# Substitutions in a minibinder against a putative DsrE family protein

The target was a putative DsrE family protein from Desulfovibrionaceae.

Target sequence: MSKYLFVLARGPEDGGRVERCLRLARLAVLKGHEVSLFLMDEAVLLAQRFICSQPDKLPEVAPDALCQHFQFLRKARASILLDVHSARQRLGIRPALPSGLALMSDAAMLDLAEESKVFSF

Starting binder sequence: NKKSKSSGGFSEEDRKLIEKMIRAKLRETAKELGMKFSKRLFEILVEFLMEMAKYNPDNIEDLIEDFLQ

Predicted structure:
Amino acid sequence: MSKYLFVLARGPEDGGRVERCLRLARLAVLKGHEVSLFLMDEAVLLAQRFICSQPDKLPEVAPDALCQHFQFLRKARASILLDVHSARQRLGIRPALPSGLALMSDAAMLDLAEESKVFSF
Amino acid sequence: NKKSKSSGGFSEEDRKLIEKMIRAKLRETAKELGMKFSKRLFEILVEFLMEMAKYNPDNIEDLIEDFLQ
Repeated sequence: MSKYLFVLARGPEDGGRVERCLRLARLAVLKGHEVSLFLMDEAVLLAQRFICSQPDKLPEVAPDALCQHFQFLRKARASILLDVHSARQRLGIRPALPSGLALMSDAAMLDLAEESKVFSF
Repeated sequence: NKKSKSSGGFSEEDRKLIEKMIRAKLRETAKELGMKFSKRLFEILVEFLMEMAKYNPDNIEDLIEDFLQ
């Protein structure tokens, strides 16, 4: 078992890079690793888009691959962490933090990175 | 339709069969890939895949193969 930290700065407009990040995070969980996903910049919008707009209901049509990866990561209790600065700038914070998500400062993220294998997207 | 097609299987019998197939396919695919799941993670996978099967149970085996790779 290893610790993995996936840092994602790209938002929904860069769907290929986002999908790659979430897919690798999913696979790290499936291989039994401890996984953290750190969302910064535009990526904080992913938490609002997937969680707040579709919080506890499945849509009438099948979720796409990005939604599937993210919902799995939440169900598997991967640490989903939002950069406090980016979240303040883009979300206003309060309605965007359902159970299981947390804010994290850049300083705390660097502490986590010291213990982790780090992938940046 | 008495129940929406997007809501998945309508009978407890179909649900049990789909769940049994998902569990078997997960074990088979994990063995082929050299993966081992904790009991907790295995049950999370089953629950997640049962949710996905409601949309398209005919594709669930392909989804399982893709999801583990």

All structures and binding outcomes here were computed predictions, with no experimental measurements behind them.

## 1. Positions 37, 45 and 69

Substituting F to Y at position 37, L to I at 45 and Q to H at 69 in the starting binder was predicted to be harmful. Y37 and I45 still lay against target L30, I45 also kept target F72, and the H69 backbone gained a hydrogen bond to target R23. Binder L41 lost target V29, but these modest shifts did not clearly explain the decline. The starting design remained the baseline.

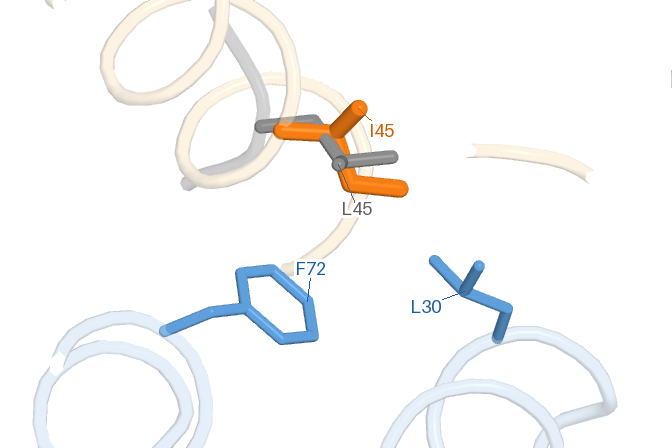
L to I at position 45, with the old side chain in gray, the new one in orange and target L30 and F72 in blue. In every panel, a dashed line is a polar contact in that particular model; the discussion ignores those that don't recur across predictions.

## 2. Positions 40, 45 and 55

R to K at position 40, L to S at 45 and Y to K at 55 were together predicted to be very harmful. The small, polar S45 only grazed target L30 and F72. Y55 had covered target L58, V61, A62 and P63, whereas K55 merely hydrogen-bonded to the P63 backbone. Binder E51 also lost its salt bridge to target K75. The loss of nonpolar packing probably outweighed new polar contacts between binder D66 and target R23.

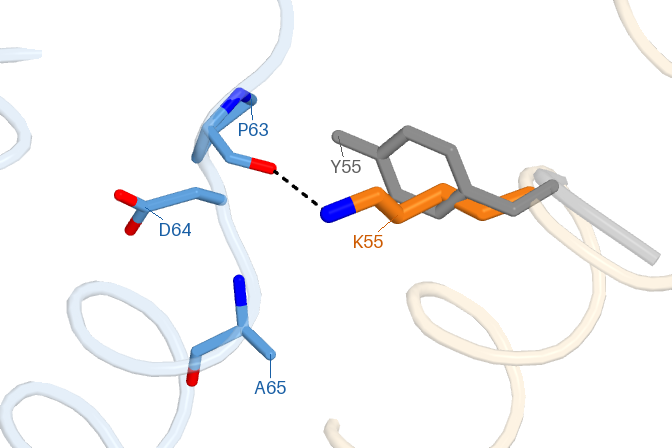
Y to K at position 55 near target P63, D64 and A65, with the old binder superimposed on the new pose.

## 3. Positions 35, 40 and 55

The variant combining M to D at position 35, R to D at 40 and Y to M at 55 was predicted to be severely harmful. The binder could not be placed reliably, so its new contacts were unknown. Removing the packing of M35 against target L30, and of the Y55 ring against the target's 58–63 loop, may have outweighed any relief of repulsion between binder R40 and target R77.

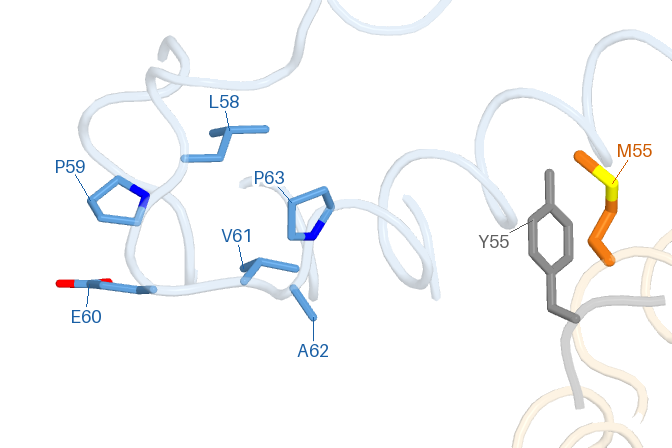
Y to M at position 55, with target residues L58 through P63.

## 4. Positions 35, 67 and 69

A strongly harmful effect was predicted for M to D at position 35, F to W at 67 and Q to W at 69. D35 gave up the methionine's contact with target L30, and binder M52 lost target P63. W67 retained target R26 and F72 while extending to target Q68 and H69, and the W69 backbone bonded to target R23. The added aromatic bulk apparently did not compensate for the lost packing.

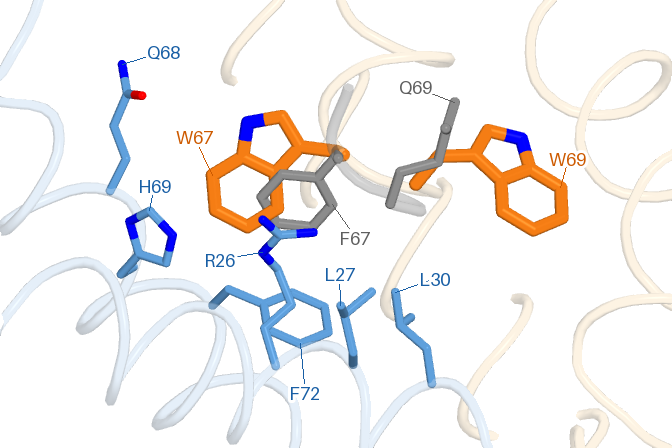
F to W at position 67 and Q to W at 69, with target R26, L27, L30, Q68, H69 and F72.

## 5. Positions 4, 35 and 44

S to P at position 4, M to Q at 35 and I to V at 44 were predicted to be harmless, leaving the design about level with the baseline, and were not retained. Position 4 had no lasting contact in either form, and Q35 only brushed target L30 and K31. V44 preserved packing against target K75 and A76, suggesting that a smaller branched side chain sufficed there.

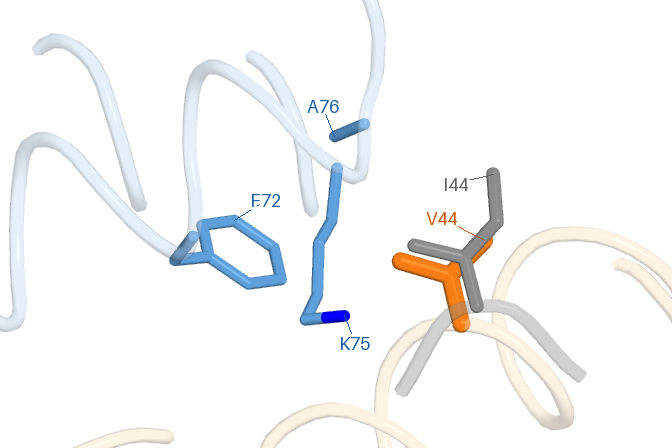
I to V at position 44, with target F72, K75 and A76.

## 6. Positions 45, 64 and 69

Combining L to I at position 45, I to V at 64 and Q to H at 69 was predicted to be helpful, and this variant became the baseline. I45 kept target L30 and F72, V64 stayed off the interface, and H69 remained marginal. Elsewhere, binder E47 gained packing against target K75, and target L30 gained binder F67 while losing M35.

Variant 1 had shared the substitutions at 45 and 69. The opposite outcomes therefore pointed to a cost of Y37, a benefit of V64, or both.

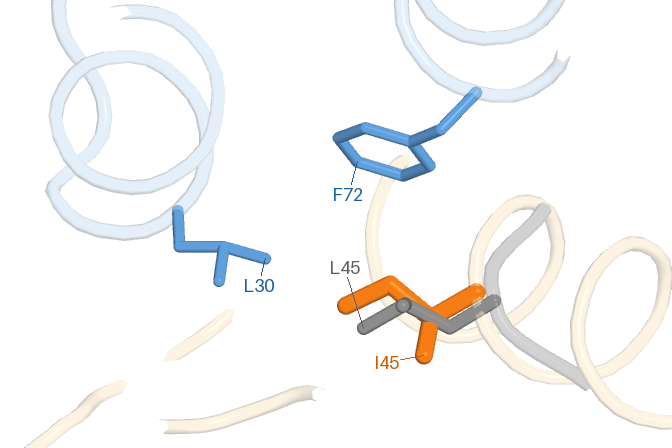
L to I at position 45, with target L30 and F72.

## 7. Positions 45, 52 and 67

Against the new baseline, I to Y at position 45, M to K at 52 and F to M at 67 were predicted to be very harmful. No dependable binding arrangement emerged. In the baseline, I45 and F67 had shared target L30 and F72, while M52 lay against target P63 and Q68. Crowding at 45, a new charge at 52 and loss of the ring at 67 were all plausible causes.

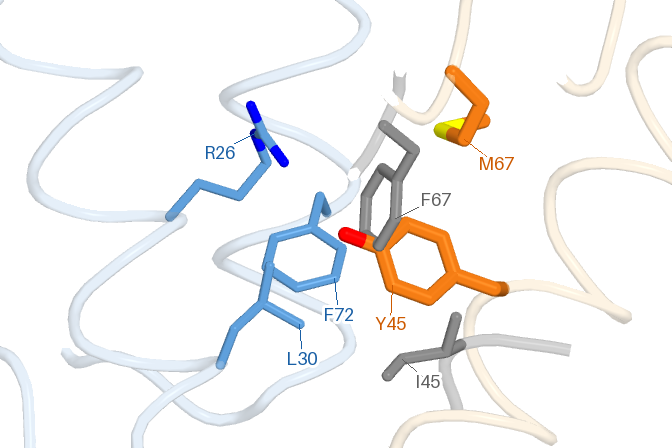
F to M at position 67 and I to Y at 45, with target R26, L30 and F72.

## 8. Positions 37, 48 and 67

The aromatic exchanges F to W at position 37, F to Y at 48 and F to Y at 67 were predicted to be strongly harmful. W37 hydrogen-bonded to the target backbone at L30, and Y48 did so at Q71 and F72. However, Y48 lost packing against target Q68 and K75, Y67 lost target L30 and F72, and binder L41 shifted from target V29 and L30 to F72. The new hydrogen bonds seemed a poor trade for that packing.

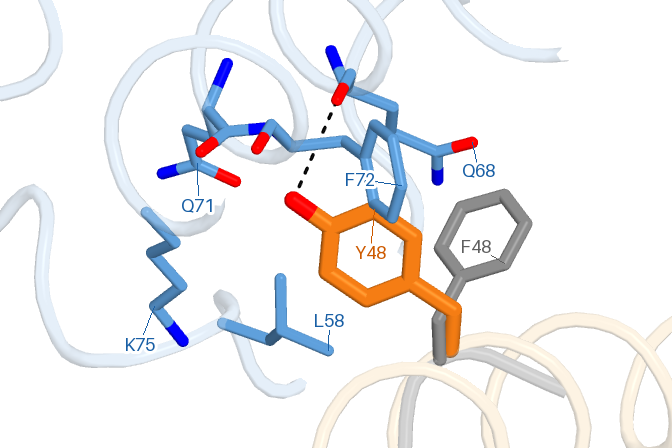
F to Y at position 48 near target L58, Q68, Q71, F72 and K75, with the old binder superimposed on the new pose.

## 9. Positions 48, 55 and 68

F to L at position 48, Y to F at 55 and L to K at 68 were predicted to be severely harmful. The binder's placement was too uncertain to assign contacts. The substitutions removed a ring that had spanned target Q68, Q71, F72 and K75, deleted the hydroxyl at 55, and introduced a charge where L68 had skimmed target L27 and L30. Their effects could not be separated.

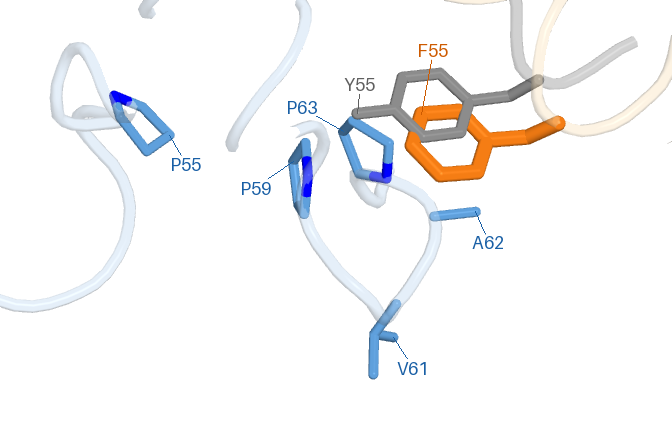
Y to F at position 55 of the binder, with target P55, P59, V61, A62 and P63.

## 10. Positions 47, 48 and 51

A helpful effect was predicted for E to D at position 47, F to H at 48 and E to D at 51, and all three entered the baseline. D47 kept the salt bridge to target K75. Whereas E51 had lacked a stable contact in the preceding baseline, D51 also paired with K75 and rested against target L58. H48 packed against target F72 alone, and binder L68 gained target L30. The short acidic side chains flanking the lysine may have offset the smaller footprint at 48.

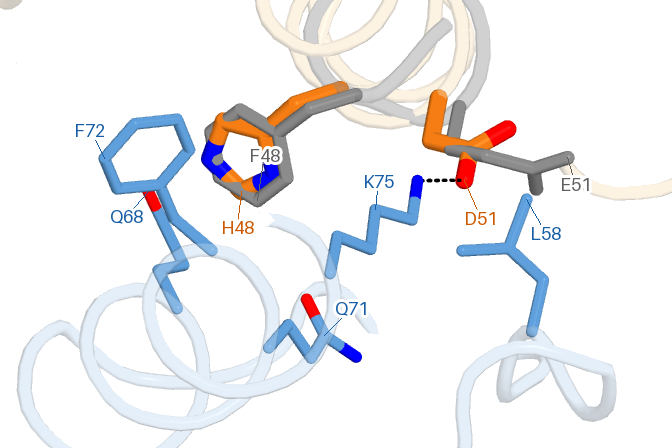
F to H at position 48 and E to D at 51, with target L58, Q68, Q71, F72 and K75.

## 11. Positions 7, 35 and 44

S to R at position 7, M to Q at 35 and I to V at 44 were predicted to be harmless but brought no clear gain, so the baseline stood. R7 replaced serine's hydrogen bond to the backbone of target E60 with a salt bridge to its side chain. Q35 was peripheral, and V44 kept target F72, K75 and A76, consistent with the tolerance seen in variant 5.

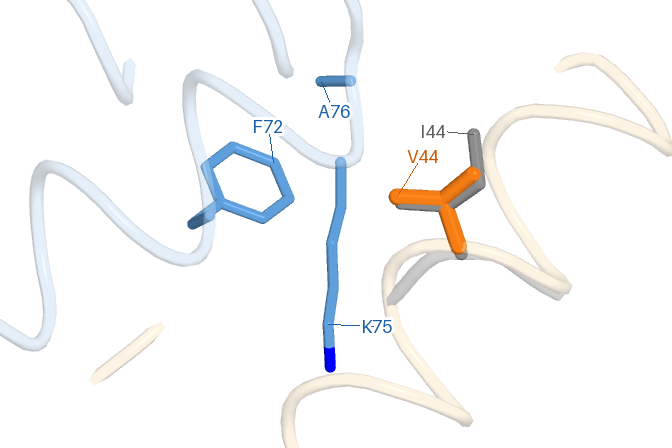
I to V at position 44, beside target F72, K75 and A76.

## 12. Positions 48, 54 and 55

Together, H to L at position 48, K to W at 54 and Y to F at 55 were predicted to be very harmful. L48 still met target F72, but neither W54 nor F55 retained target L58. Lacking a hydroxyl, F55 also lost the hydrogen bond to the backbone of target P59, and binder D47 no longer paired with target K75. A looser hold on the loop and the lysine probably contributed.

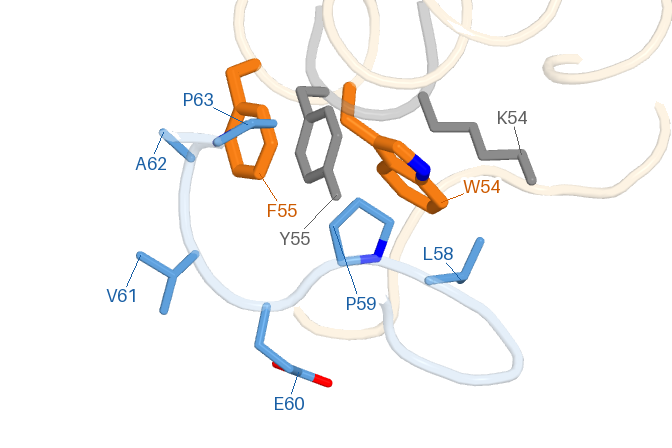
Y to F at position 55 and K to W at 54, with target residues L58 through P63.

## 13. Positions 37, 47 and 55

The variant with F to M at position 37, D to Y at 47 and Y to Q at 55 was predicted to be strongly harmful. M37 disengaged from target L30, and the uncharged Y47 touched target K75 without a salt bridge. Q55 kept target A62 and P63 but lost L58, V61 and the bond to P59. New hydrogen bonds from binder H48 to target Q68 and K75 apparently could not make up the difference.

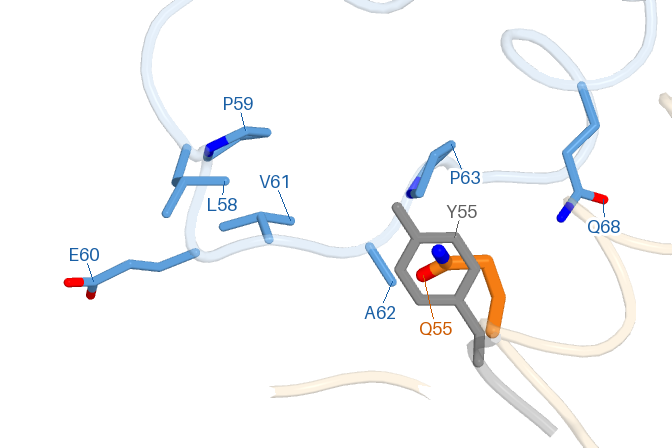
Y to Q at position 55, with target L58 through P63 and Q68.

## 14. Positions 49, 52 and 58

L to F at position 49, M to Q at 52 and D to A at 58 were predicted to be harmful. Q52 retained target Q68 but lost P63, whose nonpolar ring probably suited methionine better. Binder positions 49 and 58 had no persistent target contact before or after, although they could have affected the binder's own fold.

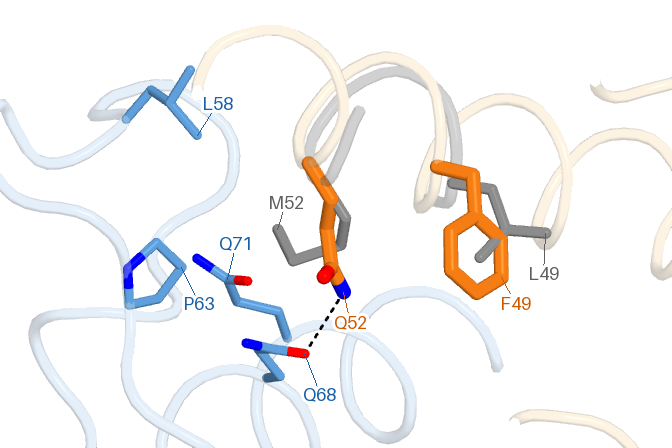
M to Q at position 52 and L to F at 49, with target L58, P63, Q68 and Q71.

## 15. Positions 7, 37 and 48

A harmful effect was predicted for S to R at position 7, F to Y at 37 and H to F at 48. F48 regained packing against target Q68, Q71 and K75. However, R7 met target E60 without a hydrogen bond or salt bridge, and Y37 scarcely reached target L30. Y37 had also appeared in the harmful variant 1, making it a plausible but unproven cause.

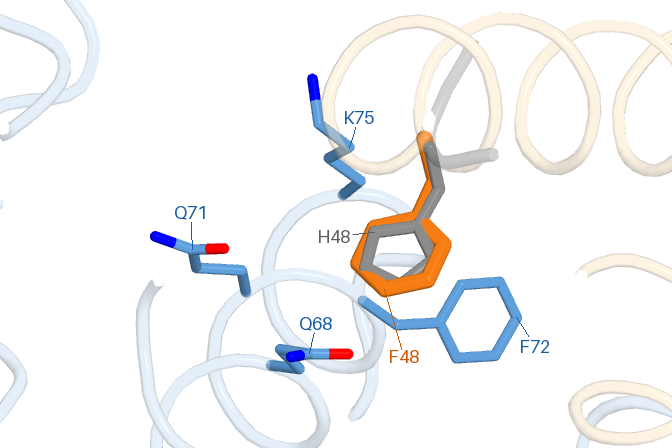
H to F at position 48, with target Q68, Q71, F72 and K75.

## 16. Positions 40, 67 and 69

R to Q at position 40, F to Q at 67 and H to W at 69 were predicted to be harmful. Q40 removed both the like-charge approach to target R77 and the packing against it. Backbone hydrogen bonds from positions 67 and 69 to target R26 and R23 survived, but Q67 lost the phenylalanine's packing against target R26, L30 and F72, a likely source of the decline.

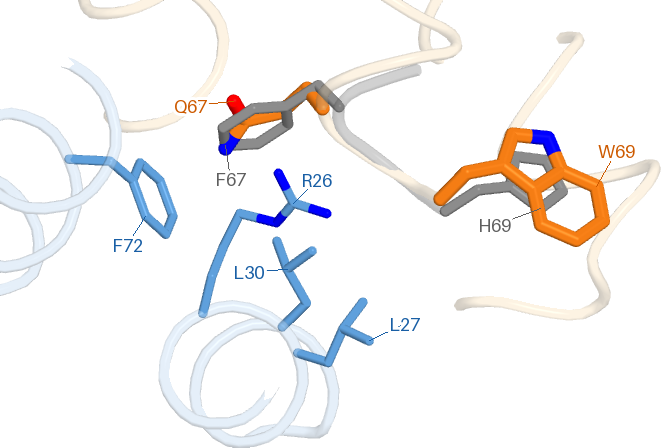
F to Q at position 67 and H to W at 69, with target R26, L27, L30 and F72.

## Final design and target preferences

Variant 10 was the best design overall, with better predicted binding than the start. It carried I45, V64 and H69 from variant 6, plus D47, H48 and D51, and its interface was modelled with confidence.

Final binder sequence: NKKSKSSGGFSEEDRKLIEKMIRAKLRETAKELGMKFSKRLFEIIVDHLMDMAKYNPDNIEDLVEDFLH

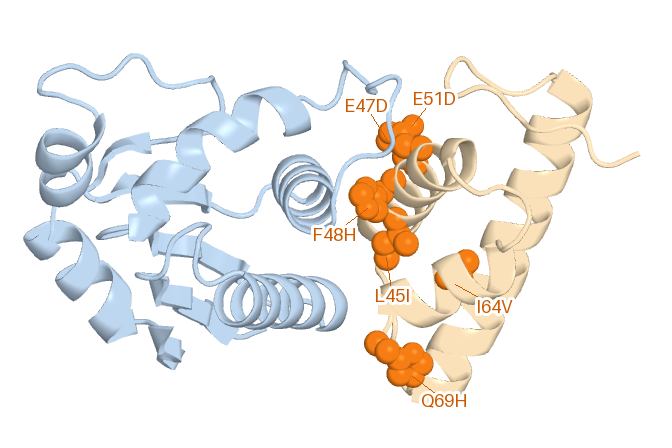
The final complex, with the target in pale blue, the binder in pale orange and side chains differing from the start as orange spheres.

Because substitutions came in groups, preferences at single positions remained inferences. The predictions favored nonpolar coverage of target L30 and F72, using phenylalanine at binder positions 37 and 67 and branched aliphatic side chains at 44 and 45. Against the target's 58–63 loop, they favored methionine at 52 and tyrosine at 55, which offered both a ring for packing and a hydroxyl for the target backbone. Around target K75, they favored aspartates at 47 and 51, accompanied by histidine at 48. Glutamine at 35 and valine at 44 were tolerated.

The predictions argued most consistently against replacing binder Y55, as every variant that did so fared far worse. They also disfavored variants that replaced F37, M52 or F67, even with other aromatics at 37 and 67, or that placed aspartate at 35, serine or tyrosine at 45, or leucine or tyrosine at 48. Overall, they favored preserving close nonpolar packing over adding hydrogen bonds at its expense.